The target is phosphinothricin N-acetyltransferase: MLGYVHAEVYESLYSKAGFNILALAVLPQAQGQGIGKCLLQGLEDEAKRRGYKFIRLNSADHRLGAHAFYEKVGYTCDKVQKRFIRIF

The starting antibody Fv, with heavy (HC) and light (LC) chains each numbered sequentially: VH: QVQLVQSGAEMKKPGSSVKVSCKASGGISKFQQIDWVRQAPGQGLEWMGGIIPFIDFTKYAEKFQGRLTITADRATNTAYMELSSLRFEDTAIYYCARRSVLIIDNHYDDYWGQGTLVTVSS VL: DIVMTQSPLSLPVTPGEPASISCRSNQSLDLFGGFGLLNWYLQRPGQSPQVLIYFAKNRFPGVPDRFSGSGSGTDFTLKISRVEAEDVGVYYCMQMPGIPLTFGPGTKVDIK

The predicted pose of the binder on its target:
């Protein structure tokens, strides 16, 4: 798999629908060829087709390369959050 | 329903080339990777290469580099592979497969063509 | 290249009994928080491969619920809770994080 993007529909009672990106991966051998940007463009085109107004994601704070990539392609880091989990 | 229909069986001589087509029909996403996988008689599955047509990006397994060409025609939803300088050991069934690279809410496509037998003999 | 192995290579079964197939890789197949990028395929005699399980644990639509996948990292398992006659064929795992894409050697499931 040369690269992929995995997203889910992101809905709440208080906002319009958008996408949440669960994963974006591009193989090292394919990096620097714009594949990540093209995959995101594909997701953005689908968001527009659905009338969605945003795409959002979380990225771990140590993933500085990913942060730089998202900023370069036009995403804004607007806040930092803690993740809590309970397993049953 | 998605169907992948491949071109018919080929009888080839050593040193020649073969071109195999794979046409997709049905409700097909443009956001797919198309792979070519071969299976020699009695053997397992061997990936040869793949293409992501909407970004025009192609990758080959190293052993096929230089004699394998993979292309796609998005207007006809058809992918092609061409293998040159055929040898006896290239006798195999050649499969195309399409897999999603844009996945929304676990809508994952993974479909295979019926296979194309290529026989290399003198 | 990511090397895939399978165990057993041959699995004679009696209909109605469970079956389990192991797949191992020499490198982690996880990306982004533990997702296994590994698929399971069945090739019935004279047919093309068909996907059973994608991303280690997700059953493809139309695949009977007697098939299940589990595992992460380098170790993955396909289970058939009650084998049926139509389940005969060769089962392959395939890793997706690497180039080239590589398959396990296959596990031939036969009725004994």

All structures and outcomes here are computed, and none is measured.

## HC 105

HC D105, in CDR-H3, hydrogen-bonds to the backbone of target A7 and V9. What follows from D to H at position 105?

The mutant is a poorer predicted binder than the start, which remains the running best. No reliable pose emerges, so contacts cannot say why.

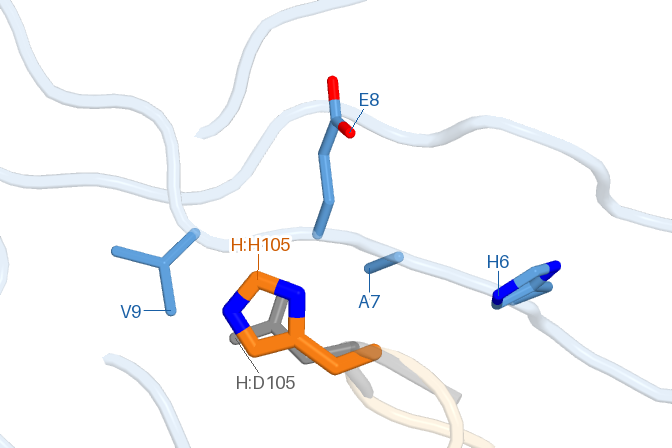
D to H at HC position 105 near target H6, A7, E8 and V9, with the old side chain gray, the new orange and target residues blue. Dashes in these pictures mark polar contacts in a single prediction; the discussion ignores those that don't recur across predictions.

## LC 96

LC M96 rests against target M1 and shares a backbone hydrogen bond with it. How does M to R at position 96 fare?

Predicted binding is poorer, and the starting design stays. The pose is uncertain, though a charge may sit badly beside nonpolar M1.

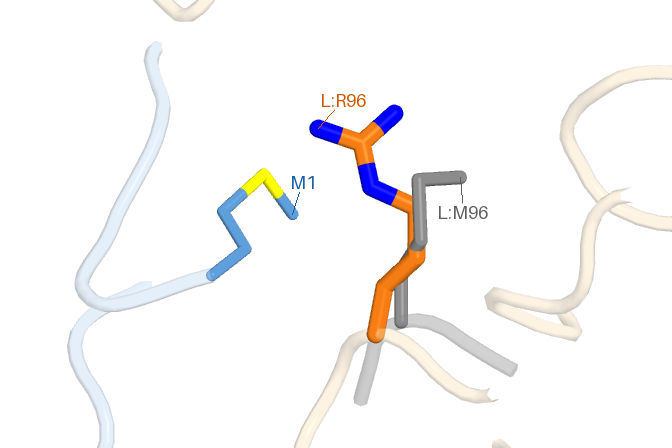
M to R at LC position 96, with target M1.

## HC 102

HC L102 lies against target V5 and L43. What does L to I at position 102 do?

It gives a better predicted binder, the new running best. The isoleucine meets target V5 and G42. Its branching near the backbone probably suits this strand-pairing stretch of CDR-H3.

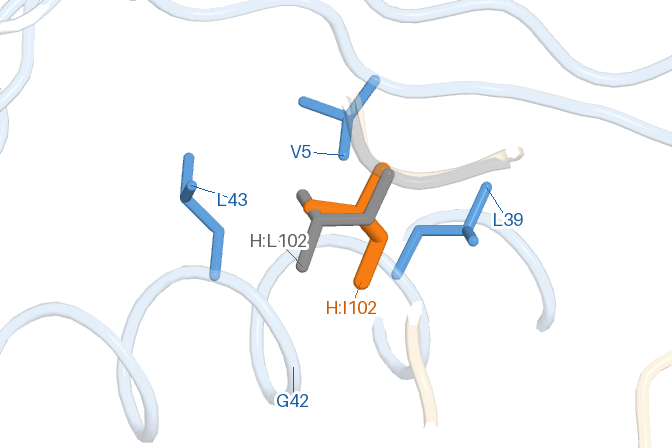
L to I at HC position 102, with target V5, L39, G42 and L43.

## HC 105 beside I102

HC D105 now bonds to the backbone of target H6, A7 and V9 and touches E8. What happens with D to H at position 105 here?

The mutant is a poorer predicted binder than the running best. Histidine keeps the H6 and A7 bonds and touches E8 and V9, but loses the V9 bond. HC K30 gains a salt bridge to target D45, apparently without compensating.

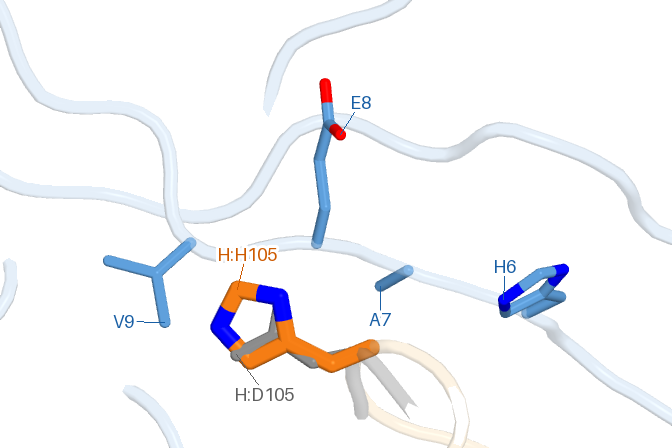
D to H at HC position 105, with target H6 through V9.

## HC 30, 31 and 105

HC K30 grazes target D45, HC F31 contacts target E46, and HC D105 binds along target H6 through V9. What comes of three HC substitutions: K to R at position 30, F to I at position 31 and D to H at position 105?

Together they make a poorer predicted binder. The arginine approaches target R49, a like charge, the isoleucine meets target L39, and the histidine keeps the hydrogen bonds. Repulsion may contribute, but histidine alone is already unfavorable.

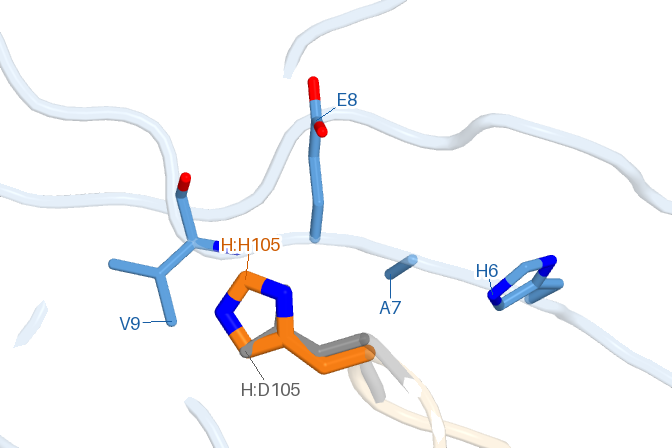
D to H at HC position 105, beside target H6, A7, E8 and V9.

## LC 98

LC G98, in CDR-L3, has no lasting target contact. Does G to Q at position 98 matter?

Predicted binding is about the same, so the running best stands. Glutamine only brushes target L27 and Q29, suggesting a peripheral position.

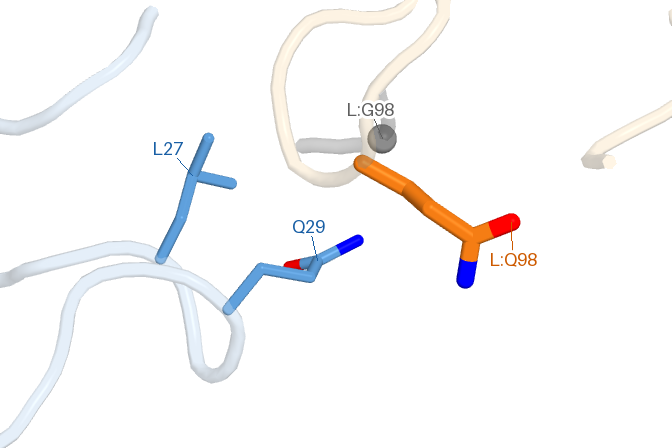
G to Q at LC position 98, with target L27 and Q29.

## HC 31, 54 and 101

HC F31 contacts target E46, HC F54 skims target C38, and HC V101 touches target L39 while pairing backbones with V5. How do F to I at position 31, F to Y at position 54 and V to L at position 101 combine?

This mutant is a better predicted binder, and all three carry forward. HC I31 meets target C38 and G42, HC Y54 settles against C38, and HC L101 adds M1 to the existing contacts. Fuller coverage of the target's nonpolar helix face may help, but no single substitution can be credited.

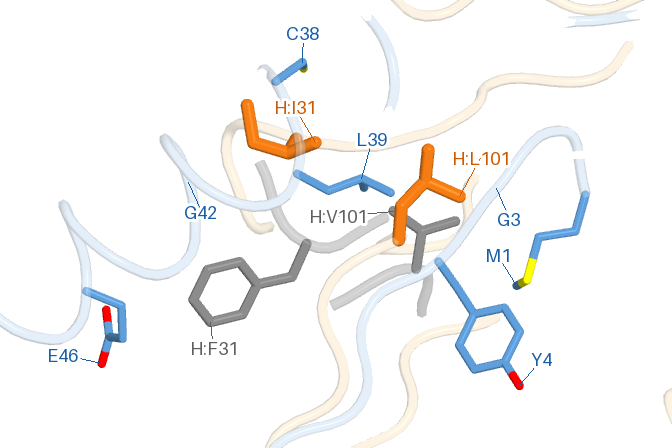
V to L at HC position 101 and F to I at HC position 31, with target M1, C38, L39, G42 and E46.

## HC 105 beside L101

HC D105 still binds along target H6 through V9. What does D to H at position 105 do in this setting?

A poorer predicted binder results. Histidine retains all the hydrogen bonds and adds packing against target V9, so the contacts leave the decline unexplained. Aspartate's size or charge may matter.

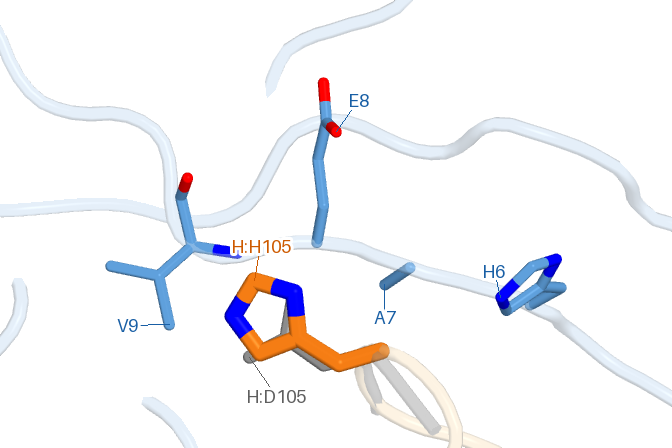
D to H at HC position 105, alongside target H6 through V9.

## LC 32

LC F32, in CDR-L1, leans on target L24 and A25. What about F to V at position 32?

The mutant is neither a better nor a poorer predicted binder, and phenylalanine stays. Valine merely grazes target R63, while HC K59 gains a bond to the backbone of target Q29, perhaps offsetting the lost packing.

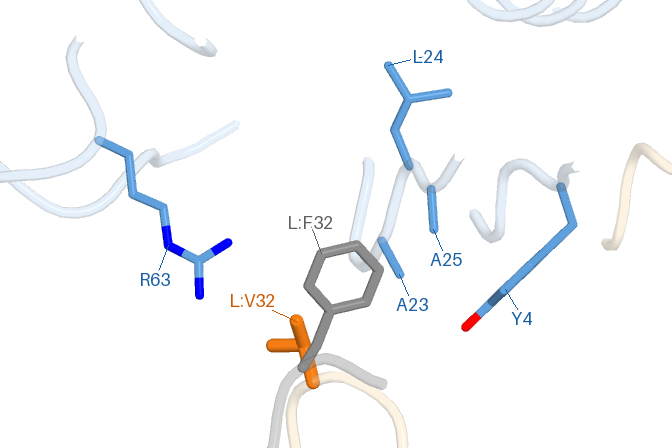
F to V at LC position 32, with target L24, A25 and R63.

## HC 108

HC Y108 makes glancing contact with target M1. What is the effect of Y to S at position 108?

Predicted binding hardly moves, and tyrosine is kept. Serine makes no steady contact, so the ring probably contributes little here.

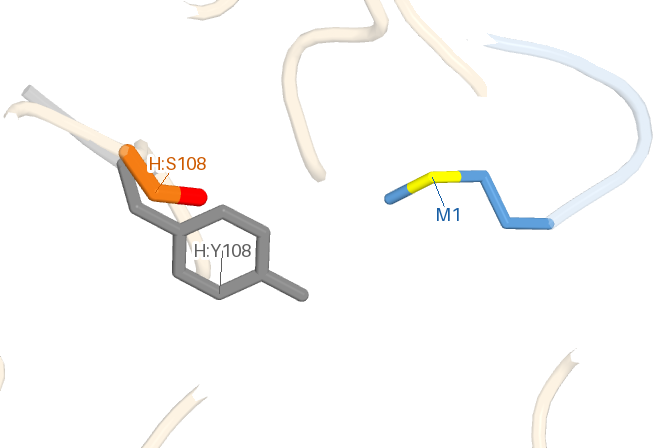
Y to S at HC position 108, with target M1.

## HC 57, HC 102 and LC 101

HC F57 covers target L2, A30, Q33 and I35; HC I102 meets target V5, G42 and L43; LC L101 brushes target M1. What follows from F to P at HC position 57, I to Q at HC position 102 and L to V at LC position 101?

The result is a far poorer predicted binder. Proline only skims target Q33, and valine loses touch. Glutamine keeps target V5 and L43 and bonds to the L43 backbone, but brings polarity into a nonpolar patch. Lost hydrophobic packing is a likely cause, though the substitutions cannot be separated.

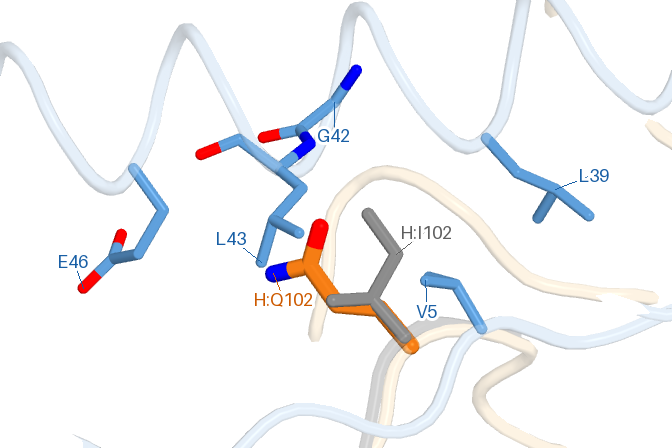
I to Q at HC position 102, with target V5, L39, G42, L43 and E46.

## Revisiting HC 102

HC I102 sits among target V5, G42 and L43. How does I to F at position 102 compare?

The mutant is a far poorer predicted binder. Phenylalanine keeps only V5; HC I104 loses target R50, and HC D105 its bond to target H6. The ring is probably too bulky and displaces the loop.

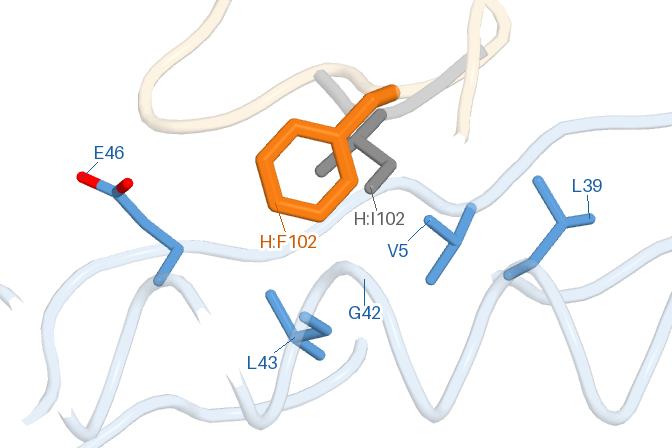
I to F at HC position 102, with target V5, L39, G42, L43 and E46.

## LC 99

LC I99 nestles against target L2 and L27. What does I to S at position 99 bring?

It brings a poorer predicted binder. Serine just reaches target Q29, and HC I52 and HC F57 both lose target I35. A small polar group seemingly cannot support this hydrophobic cluster.

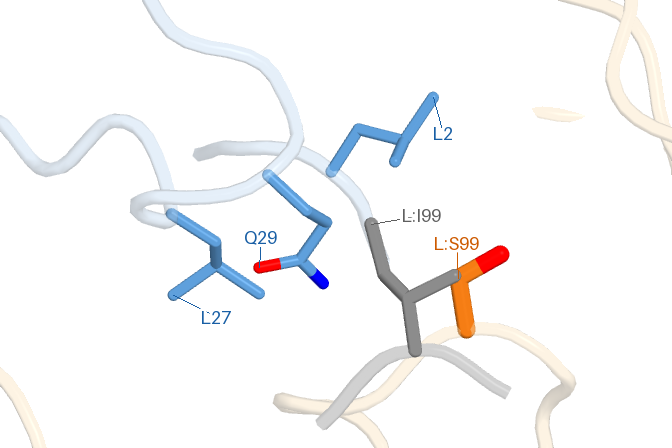
I to S at LC position 99, with target L2, L27 and Q29.

## Revisiting HC 105

HC D105 bonds to target H6, A7 and V9 and touches E8. What happens with D to Y at position 105?

This is a far poorer predicted binder. The H6 and A7 bonds survive, but the E8 and V9 contacts vanish. Together with histidine, this suggests that rings suit the strand's end less well than a compact carboxylate.

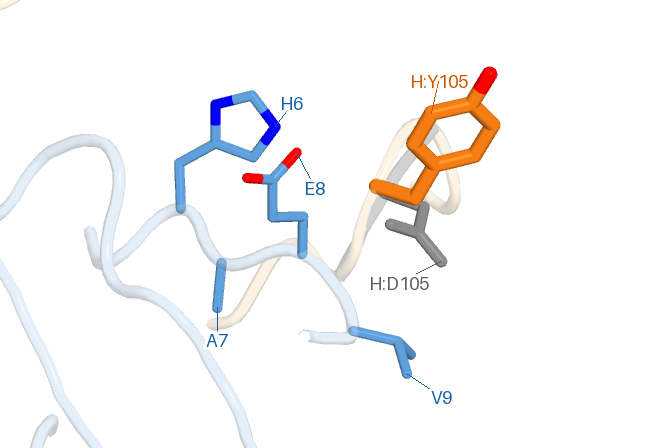
D to Y at HC position 105, with target H6 through V9.

## HC 55

HC I55, in CDR-H2, presses on target I35 and C38. How does I to Q at position 55 fare?

Predicted binding is far poorer. Glutamine keeps C38 but loses I35, probably because its polar amide matches the nonpolar helix surface badly.

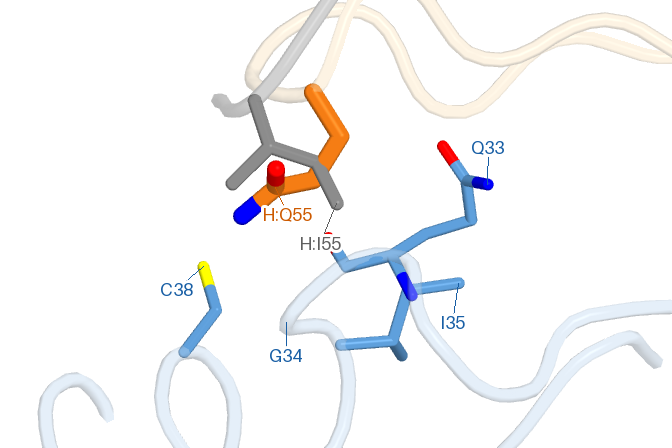
I to Q at HC position 55, with target Q33, G34, I35 and C38.

## LC 101

LC L101, in CDR-L3, only brushes target M1. What comes of L to F at position 101?

The mutant is a better predicted binder and becomes the running best. Phenylalanine contacts target M1, L2 and L27, and LC F32 gains target V26. Filling this hydrophobic space seems to outweigh the loss of LC M96's backbone bond to M1.

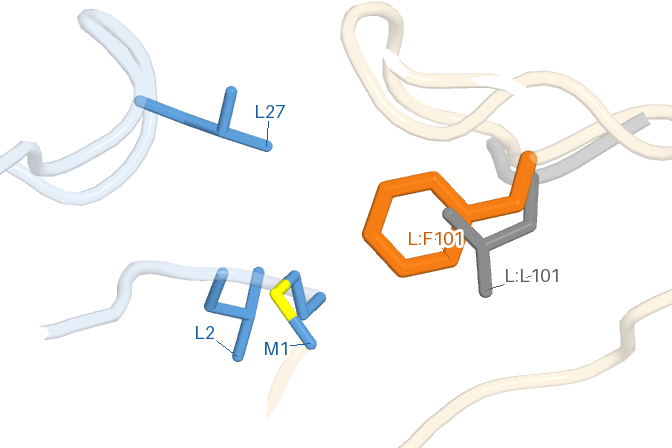
L to F at LC position 101, with target M1, L2 and L27.

## What the predictions favor

The best design carries HC I31, Y54, L101 and I102 with LC F101, and is a far better predicted binder than the start: VH: QVQLVQSGAEMKKPGSSVKVSCKASGGISKIQQIDWVRQAPGQGLEWMGGIIPYIDFTKYAEKFQGRLTITADRATNTAYMELSSLRFEDTAIYYCARRSLIIIDNHYDDYWGQGTLVTVSS VL: DIVMTQSPLSLPVTPGEPASISCRSNQSLDLFGGFGLLNWYLQRPGQSPQVLIYFAKNRFPGVPDRFSGSGSGTDFTLKISRVEAEDVGVYYCMQMPGIPFTFGPGTKVDIK

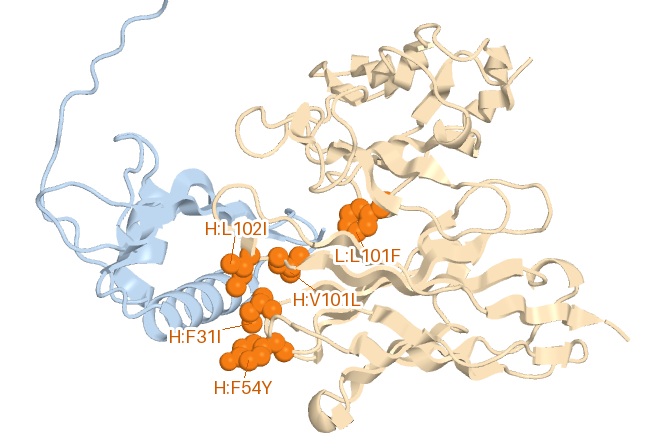
The whole final complex, with the target pale blue, the binder pale orange and side chains that differ from the start as orange spheres.

The predictions favor a CDR-H3 that pairs backbones with target V5 through A7, with aliphatic side chains at HC 101 to 104. Isoleucine does best of those tried at HC 102, and aspartate at HC 105.

They also favor nonpolar cover on either side. HC I31, Y54, I55 and F57 line the target helix from I35 to G42, while LC I99 and an aromatic LC F101 gather around target L2 and L27. LC 32, LC 98 and HC 108 tolerate the substitutions tried.

They disfavor rings at HC 102 and 105, polar replacements at HC 55 and LC 99, and, with an uncertain pose, arginine at LC 96.